# Shaping a minibinder against a SWIM-type domain

This site poses a problem of mixed chemistry: aromatic and aliphatic side chains lie close to charged and polar ones, and covering the first kind can strip water from the second. The target is a SWIM-type domain-containing protein from a Candidatus Aenigmatarchaeota archaeon, and the 77-residue binder meets it with two helices. All structures and outcomes here are computed predictions rather than measurements.

Target sequence: MVSKKVKEKGLEIFKEGKVKKEFETSRRIHFSVVGETETHFVIYDKQTKKFDCDCTYMTLHRKICSHALAAKYFLEKSKEKPL

Starting binder, the first lead: SDDEEERPEEILIRVINIFRFFFKTLSDEYADFLKKKKSSSSSSSSSSKLFKYLLKIFEKYIDKIAKLLFIFLILLR

Predicted complex (target, then binder):
């Protein structure tokens, strides 16, 4: 389950423009996400529909972190605004 | 230096996962390269741009790994 704190942080990161799409392969979309102490790598797997992040939270708990959620919001908004 | 203190073993796990990110990138790009080769589309300029781009990505992964290993060594002292 995703906590309210993680959701709020993820939305804040997205709204602050801290998500950048770096490149895309046939299988994955790669993002960078500016965090508090470092920039994180986030990957979206188009086949499994799952996000992954290099941060401690995701590495240890294997649950969506605020950085991955920010990238999810970024991706969702990109699809809504094709122009 | 933020909400979570990283223990040495946690830093090593992060390093391993960043290597896995890099391997996923290489695997995807190799698969994409093979698809283009089968289509008989030859573009040496496209291959050169891909190689330069992959080198930039590799440098970013290595830079973060080096920073994490530096922190790991500090924590051991």
């Amino acid at each position: 389950m995703v906590s309210k704190k993680v959701k709020e942080k993820g939305l804040e990161i997205f709204k602050e423009g801290k998500v950048k799409k770096e490149f895309e392969t046939s299988r994955r979309i790669h993002f960078s996400v500016v965090g508090e102490t470092e920039t994180h790598f986030v990957i979206y797997d188009k086949q499994t529909k799952k996000f992954d992040c290099d941060c401690t939270y995701m590495t240890l708990h294997r649950k969506i972190c605020s950085h991955a959620l920010a990238a999810k919001y970024f991706l969702e908004k990109s699809k809504e605004k094709p122009l | 230096s933020d909400d979570e203190e990283e223990r040495p073993e946690e830093i090593l796990i992060r390093v391993i996962n960043i290597f896995r990110f890099f391997f996923k990138t290489l695997s995807d790009e190799y698969a994409d390269f093979l698809k283009k080769k089968k289509s008989s589309s030859s573009s040496s300029s496209s291959s050169s741009k891909l190689f330069k781009y992959l080198l930039k990505i590799f440098e970013k992964y290595i830079d973060k790994i080096a920073k994490l290993l530096f922190i790991f060594l500090i924590l051991l002292r």

## Round 1: D28Y and I57V

The predicted effect of D28Y with I57V on binding is strongly negative. In the current lead, D28 on helix 1 hydrogen-bonds to target T25 and forms a salt bridge with target R28, while I57 on helix 2 rests against target F23. The variant cannot be placed reliably on the target, and neither substitution can be blamed alone.

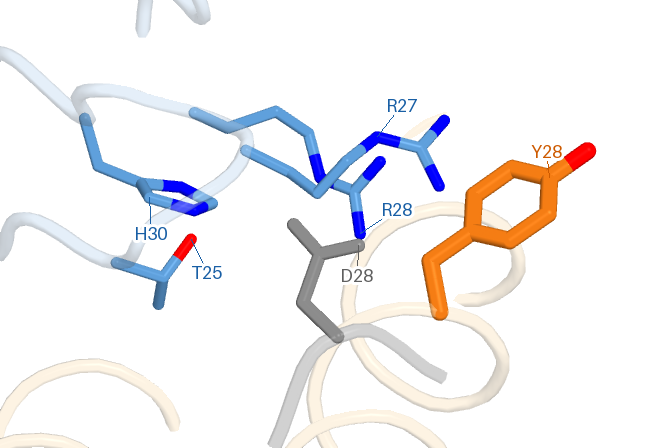
D28Y near target T25, R27, R28 and H30, with the old side chain gray, the new one orange and target residues blue. In every panel, a dashed line is a polar contact in that particular model; the text goes by what most predictions agree on, which may be fewer bonds.

## Round 2: E29H

The expected effect of E29H is that binding gets weaker. E29 on helix 1 lies against target T25, whereas histidine finds no lasting partner. The binder shifts, and its T25 and I57 both leave target F23, so uncovering that ring may contribute to the loss.

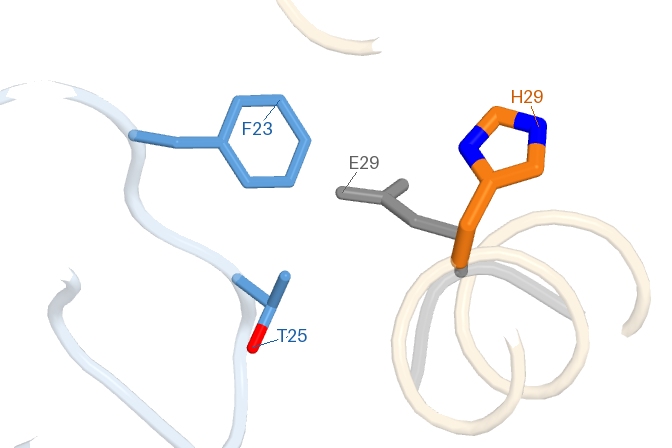
E29H with target F23 and T25.

## Round 3: D28F

The D28F variant is predicted to bind less avidly than the current lead. Phenylalanine only grazes target R28, giving up the aspartate's hydrogen bond and salt bridge. As the binder moves, its R14 also loses its bonds to target D54. This polar patch appears to suit a carboxylate better than an aromatic ring.

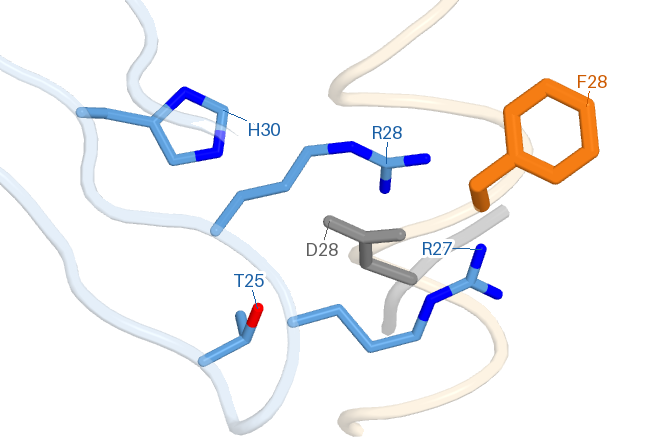
D28F with target T25, R27, R28 and H30.

## Round 4: K24F and Y53K

With K24F and Y53K, the complex is predicted to form about as readily as before. On helix 1, F24 keeps the lysine's contact with target R28 but loses its salt bridge to target D52. On helix 2, K53 still touches target F23 and adds a hydrogen bond to the backbone of target E24. Gains and losses may cancel, and the starting design remains the lead.

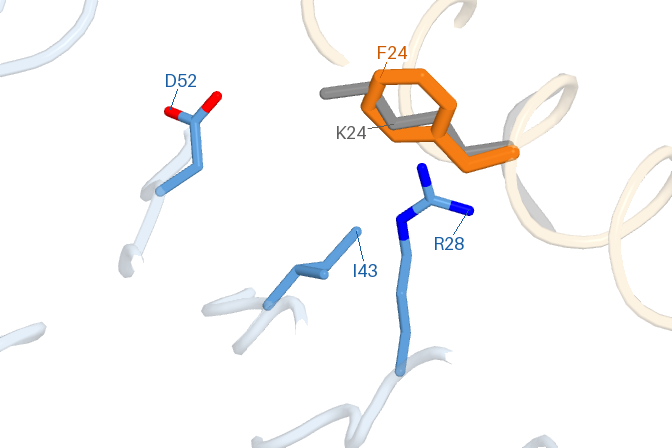
K24F with target R28, I43 and D52.

## Round 5: E10I and N17T

Assuming the binder acquires E10I and N17T, the complex is expected to be more stable. Both sit on helix 1. E10 touches target L60, while I10 covers target T59 as well, plausibly a better match for their nonpolar groups. N17 only brushes target T59 and R62, whereas T17 settles against target D54.

The salt bridge to target D52 also passes from binder K24 to binder R20. Credit cannot be divided between the substitutions, and both are carried forward in the new lead.

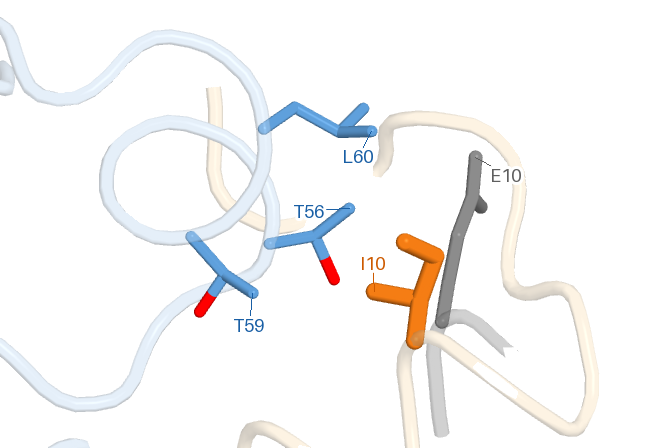
E10I with target T56, T59 and L60.

## Round 6: D3E

The computed effect of D3E on binding is neutral. In the binder's N-terminal loop, D3 hydrogen-bonds to target T37 and sits near the negative charge of target E36. Glutamate loses that bond and keeps the like-charge pairing, which suggests that the bond matters little. The lead keeps D3.

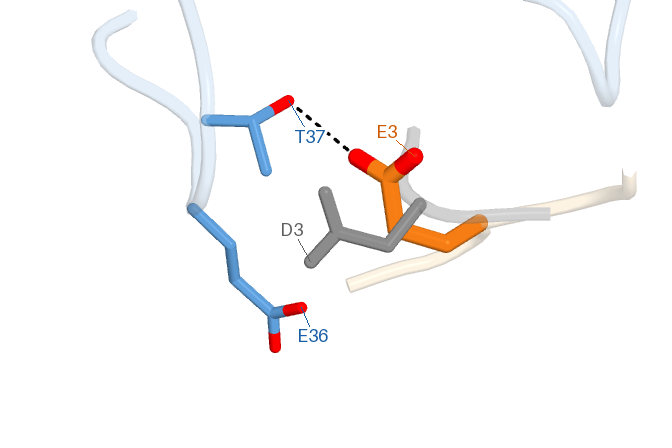
D3E with target E36 and T37.

## Round 7: R7L and E29R

The predicted effect of R7L with E29R is weaker binding. Binder loop residue R7 hardly reaches target L60, and leucine makes no consistent contact. Position 29 trades target T25 for target F23, while binder D28 loses its hydrogen bond to target T25. A positive charge near target R27 and R28 may be unwelcome, though the arginine is not tested alone.

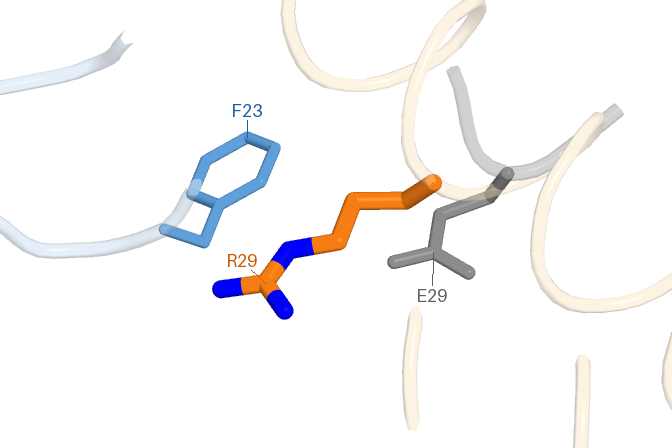
E29R near target F23, with the old binder superimposed on the new pose.

## Round 8: K24F

The K24F variant is predicted to bind more avidly than the current lead. K24, which no longer pairs with target D52, simply leans on target R28. Phenylalanine keeps that contact and reaches target I43 as the binder shifts, probably burying more hydrophobic surface. Binder R14 also gains a hydrogen bond to target T56.

K24F joins the lead. Its different showing in round 4 could reflect either the accompanying Y53K or the salt bridge that K24 still had to lose.

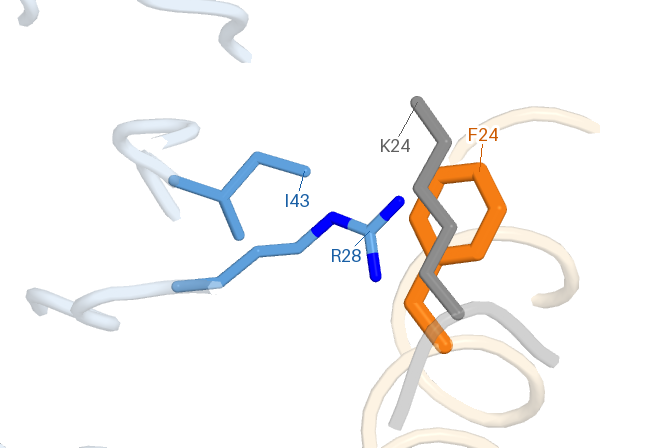
K24F with target R28 and I43.

## Round 9: F21I and F24D

With F21I and F24D, the complex is predicted to form far less readily. F21 on helix 1 spans target F41, I43, D52 and C53, but isoleucine retains only I43. Binder D24 stays against target R28 and loses target I43. Removing both rings probably hollows out the centre of the interface, and the binder changes position.

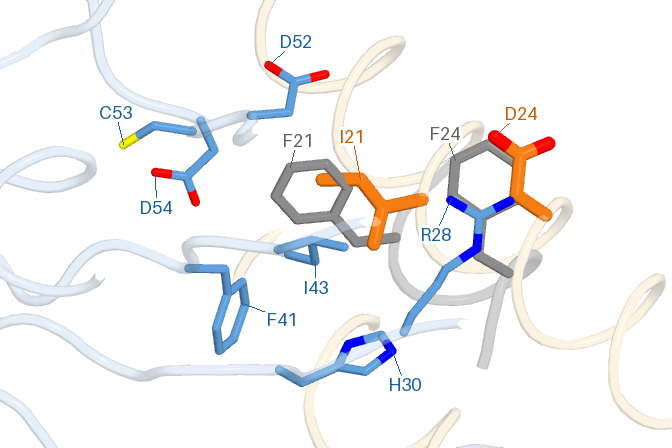
F21I and F24D with target R28, H30, F41, I43, D52, C53 and D54.

## Round 10: F21W and D28E

Assuming the binder acquires F21W and D28E, the complex is expected to be less stable. Tryptophan keeps all of F21's partners and adds target D54, while glutamate reproduces D28's interactions, so these contacts do not explain the result. The larger side chains may displace their neighbours: the binder shifts, separating its R20 from target D52 and its F24 from target I43.

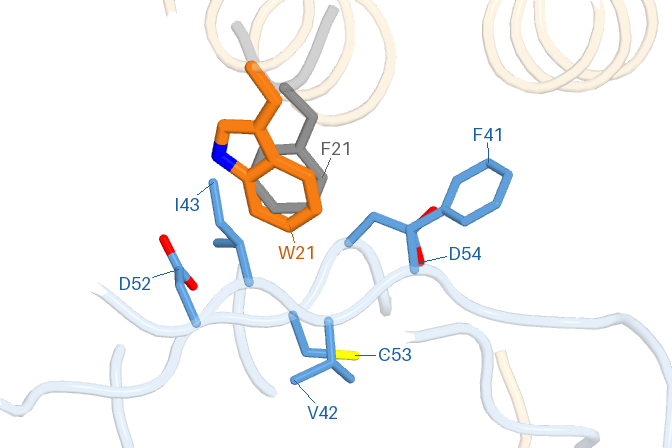
F21W with target F41, V42, I43, D52, C53 and D54.

## Round 11: F21M

The modelled effect of F21M on binding is negative. Methionine still meets target F41, I43 and C53, but loses target D52, and the binder moves. A flexible chain, although hydrophobic, seems to fill this space on the target's strands less well than a flat ring.

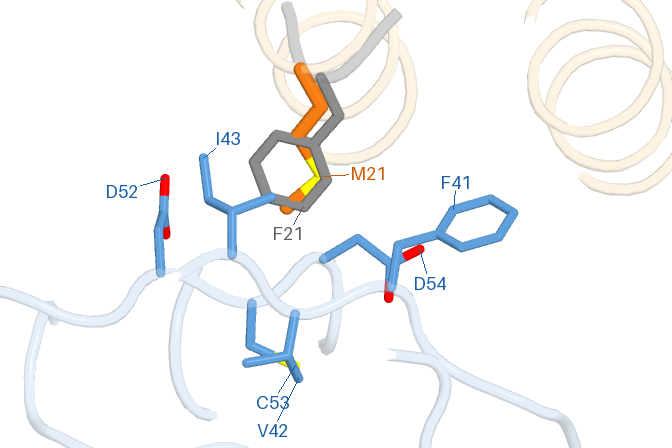
F21M with target F41, V42, I43, D52, C53 and D54.

## Round 12: D32I

The expected effect of D32I is that binding weakens. D32 on helix 1 hydrogen-bonds to both the backbone and the side chain of target loop residue S26. Isoleucine's side chain can make neither bond and merely skims the serine, which probably accounts for the decline. Binder F24 also slips off target I43.

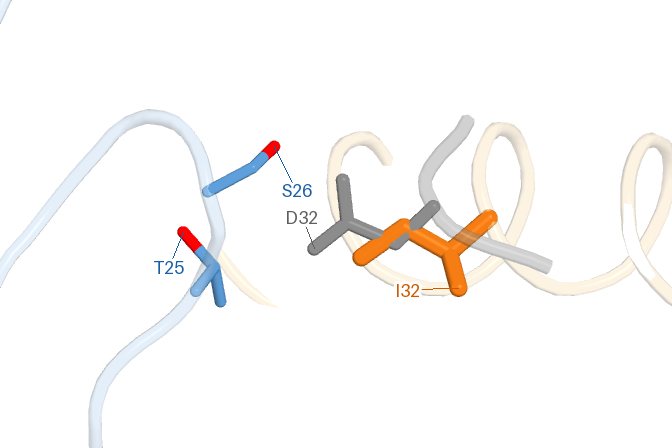
D32I with target T25 and S26.

## Round 13: I10V and K56R

The variant with I10V and K56R is predicted to bind much less avidly than the current lead. I10 sits against target L60, whereas the shorter valine only brushes target T56, T59 and L60. On helix 2, R56 behaves like the lysine, pairing with target E22 and touching target F41 near the like charge of target K20. Looser packing at position 10 may contribute, but the contacts do not explain so large a drop.

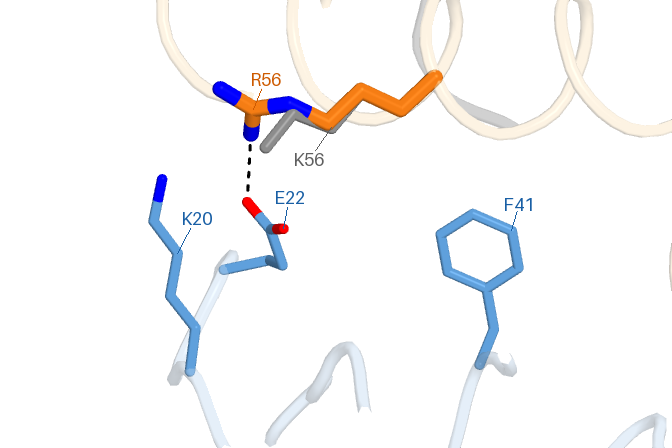
K56R with target K20, E22 and F41.

## Round 14: F21A

With F21A, the complex is predicted to form far less readily. Alanine touches only target I43, abandoning target F41, D52 and C53. The binder shifts, and its F24 loses target I43. This single substitution is the clearest evidence that the ring at position 21 anchors the interface.

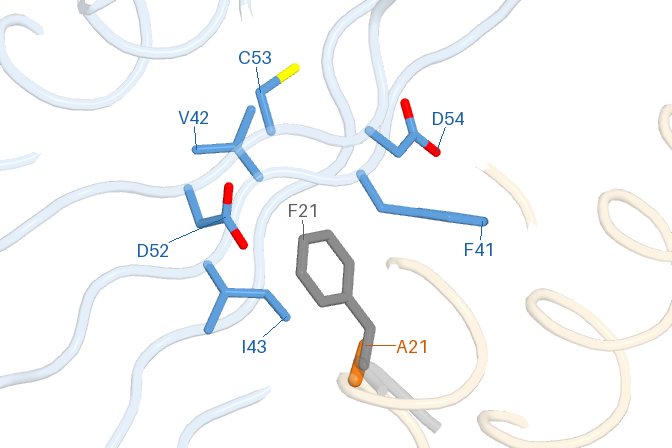
F21A with target F41, V42, I43, D52, C53 and D54.

## Round 15: I13T

Assuming the binder acquires I13T, the complex is expected to be about as stable as before. Both residues reach from helix 1 to target T59, so threonine's smaller branched side chain apparently suffices. The lead keeps I13.

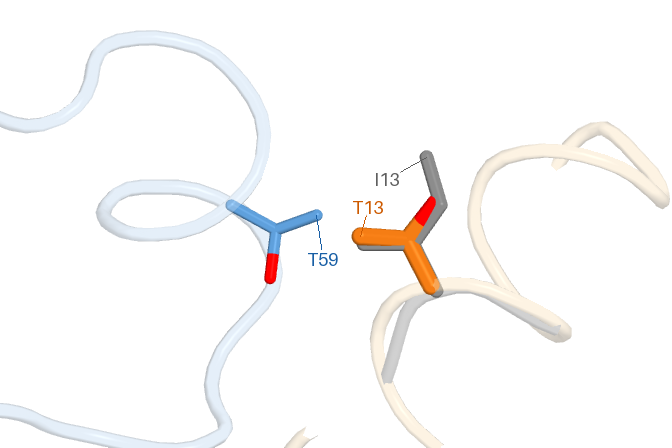
I13T with target T59.

## Round 16: Y53I and K56L

The predicted effect of Y53I with K56L on binding is negative. In the current lead, Y53 lies across target E22, F23, H30 and F41 and hydrogen-bonds to that histidine, but isoleucine keeps only target F23. Binder L56 still touches target E22 and F41 but cannot form the lysine's salt bridge. Either loss could matter, as plain hydrocarbons replace side chains that offer both packing and polar bonds.

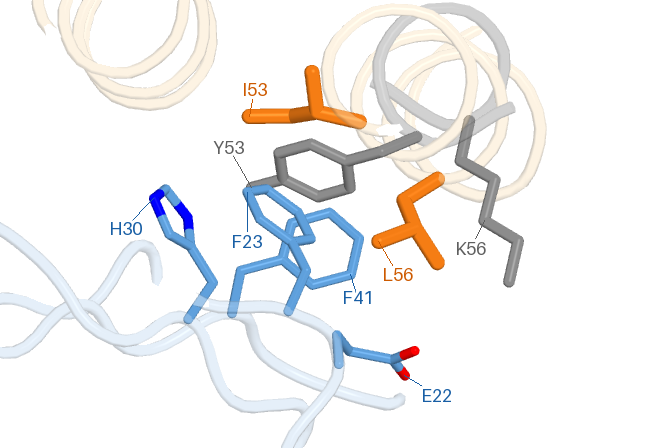
Y53I and K56L near target E22, F23, H30 and F41, with the old binder superimposed on the new pose.

## The resulting design

The best design is the lead from round 8, carrying E10I, N17T and K24F. It is predicted to bind better than the starting binder, and its interface is modelled with confidence.

Final sequence: SDDEEERPEIILIRVITIFRFFFFTLSDEYADFLKKKKSSSSSSSSSSKLFKYLLKIFEKYIDKIAKLLFIFLILLR

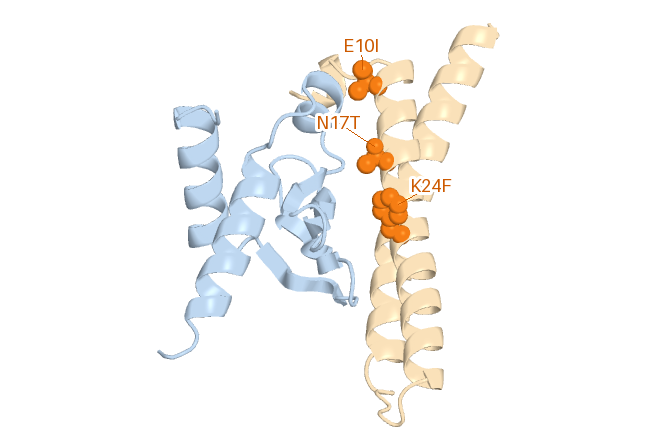
The final complex, with the target pale blue, the binder pale orange and the side chains changed by E10I, N17T and K24F as orange spheres.

## What this target wants

The predictions favor an aromatic centre on helix 1, with binder F21 over target F41, I43, D52 and C53, and binder F24 against target R28 and I43. Binder I10 and T17 are favored as a pair, while positions 3 and 13 tolerate the modest changes tried.

Around that centre, the models prefer acidic binder residues at 28, 29 and 32, facing the target stretch from F23 to R28. On helix 2, they favor keeping Y53 and K56 together beside target E22 and F41. Binder R14, R20, K60 and K64 pair with target acids, although no round substitutes them.

The changes to avoid, by these predictions, are smaller or nonaromatic side chains at binder position 21, hydrophobic replacements for D28 or D32, and histidine at 29. Even conservative pairs, such as F21W with D28E or I10V with K56R, can weaken predicted binding while preserving most contacts.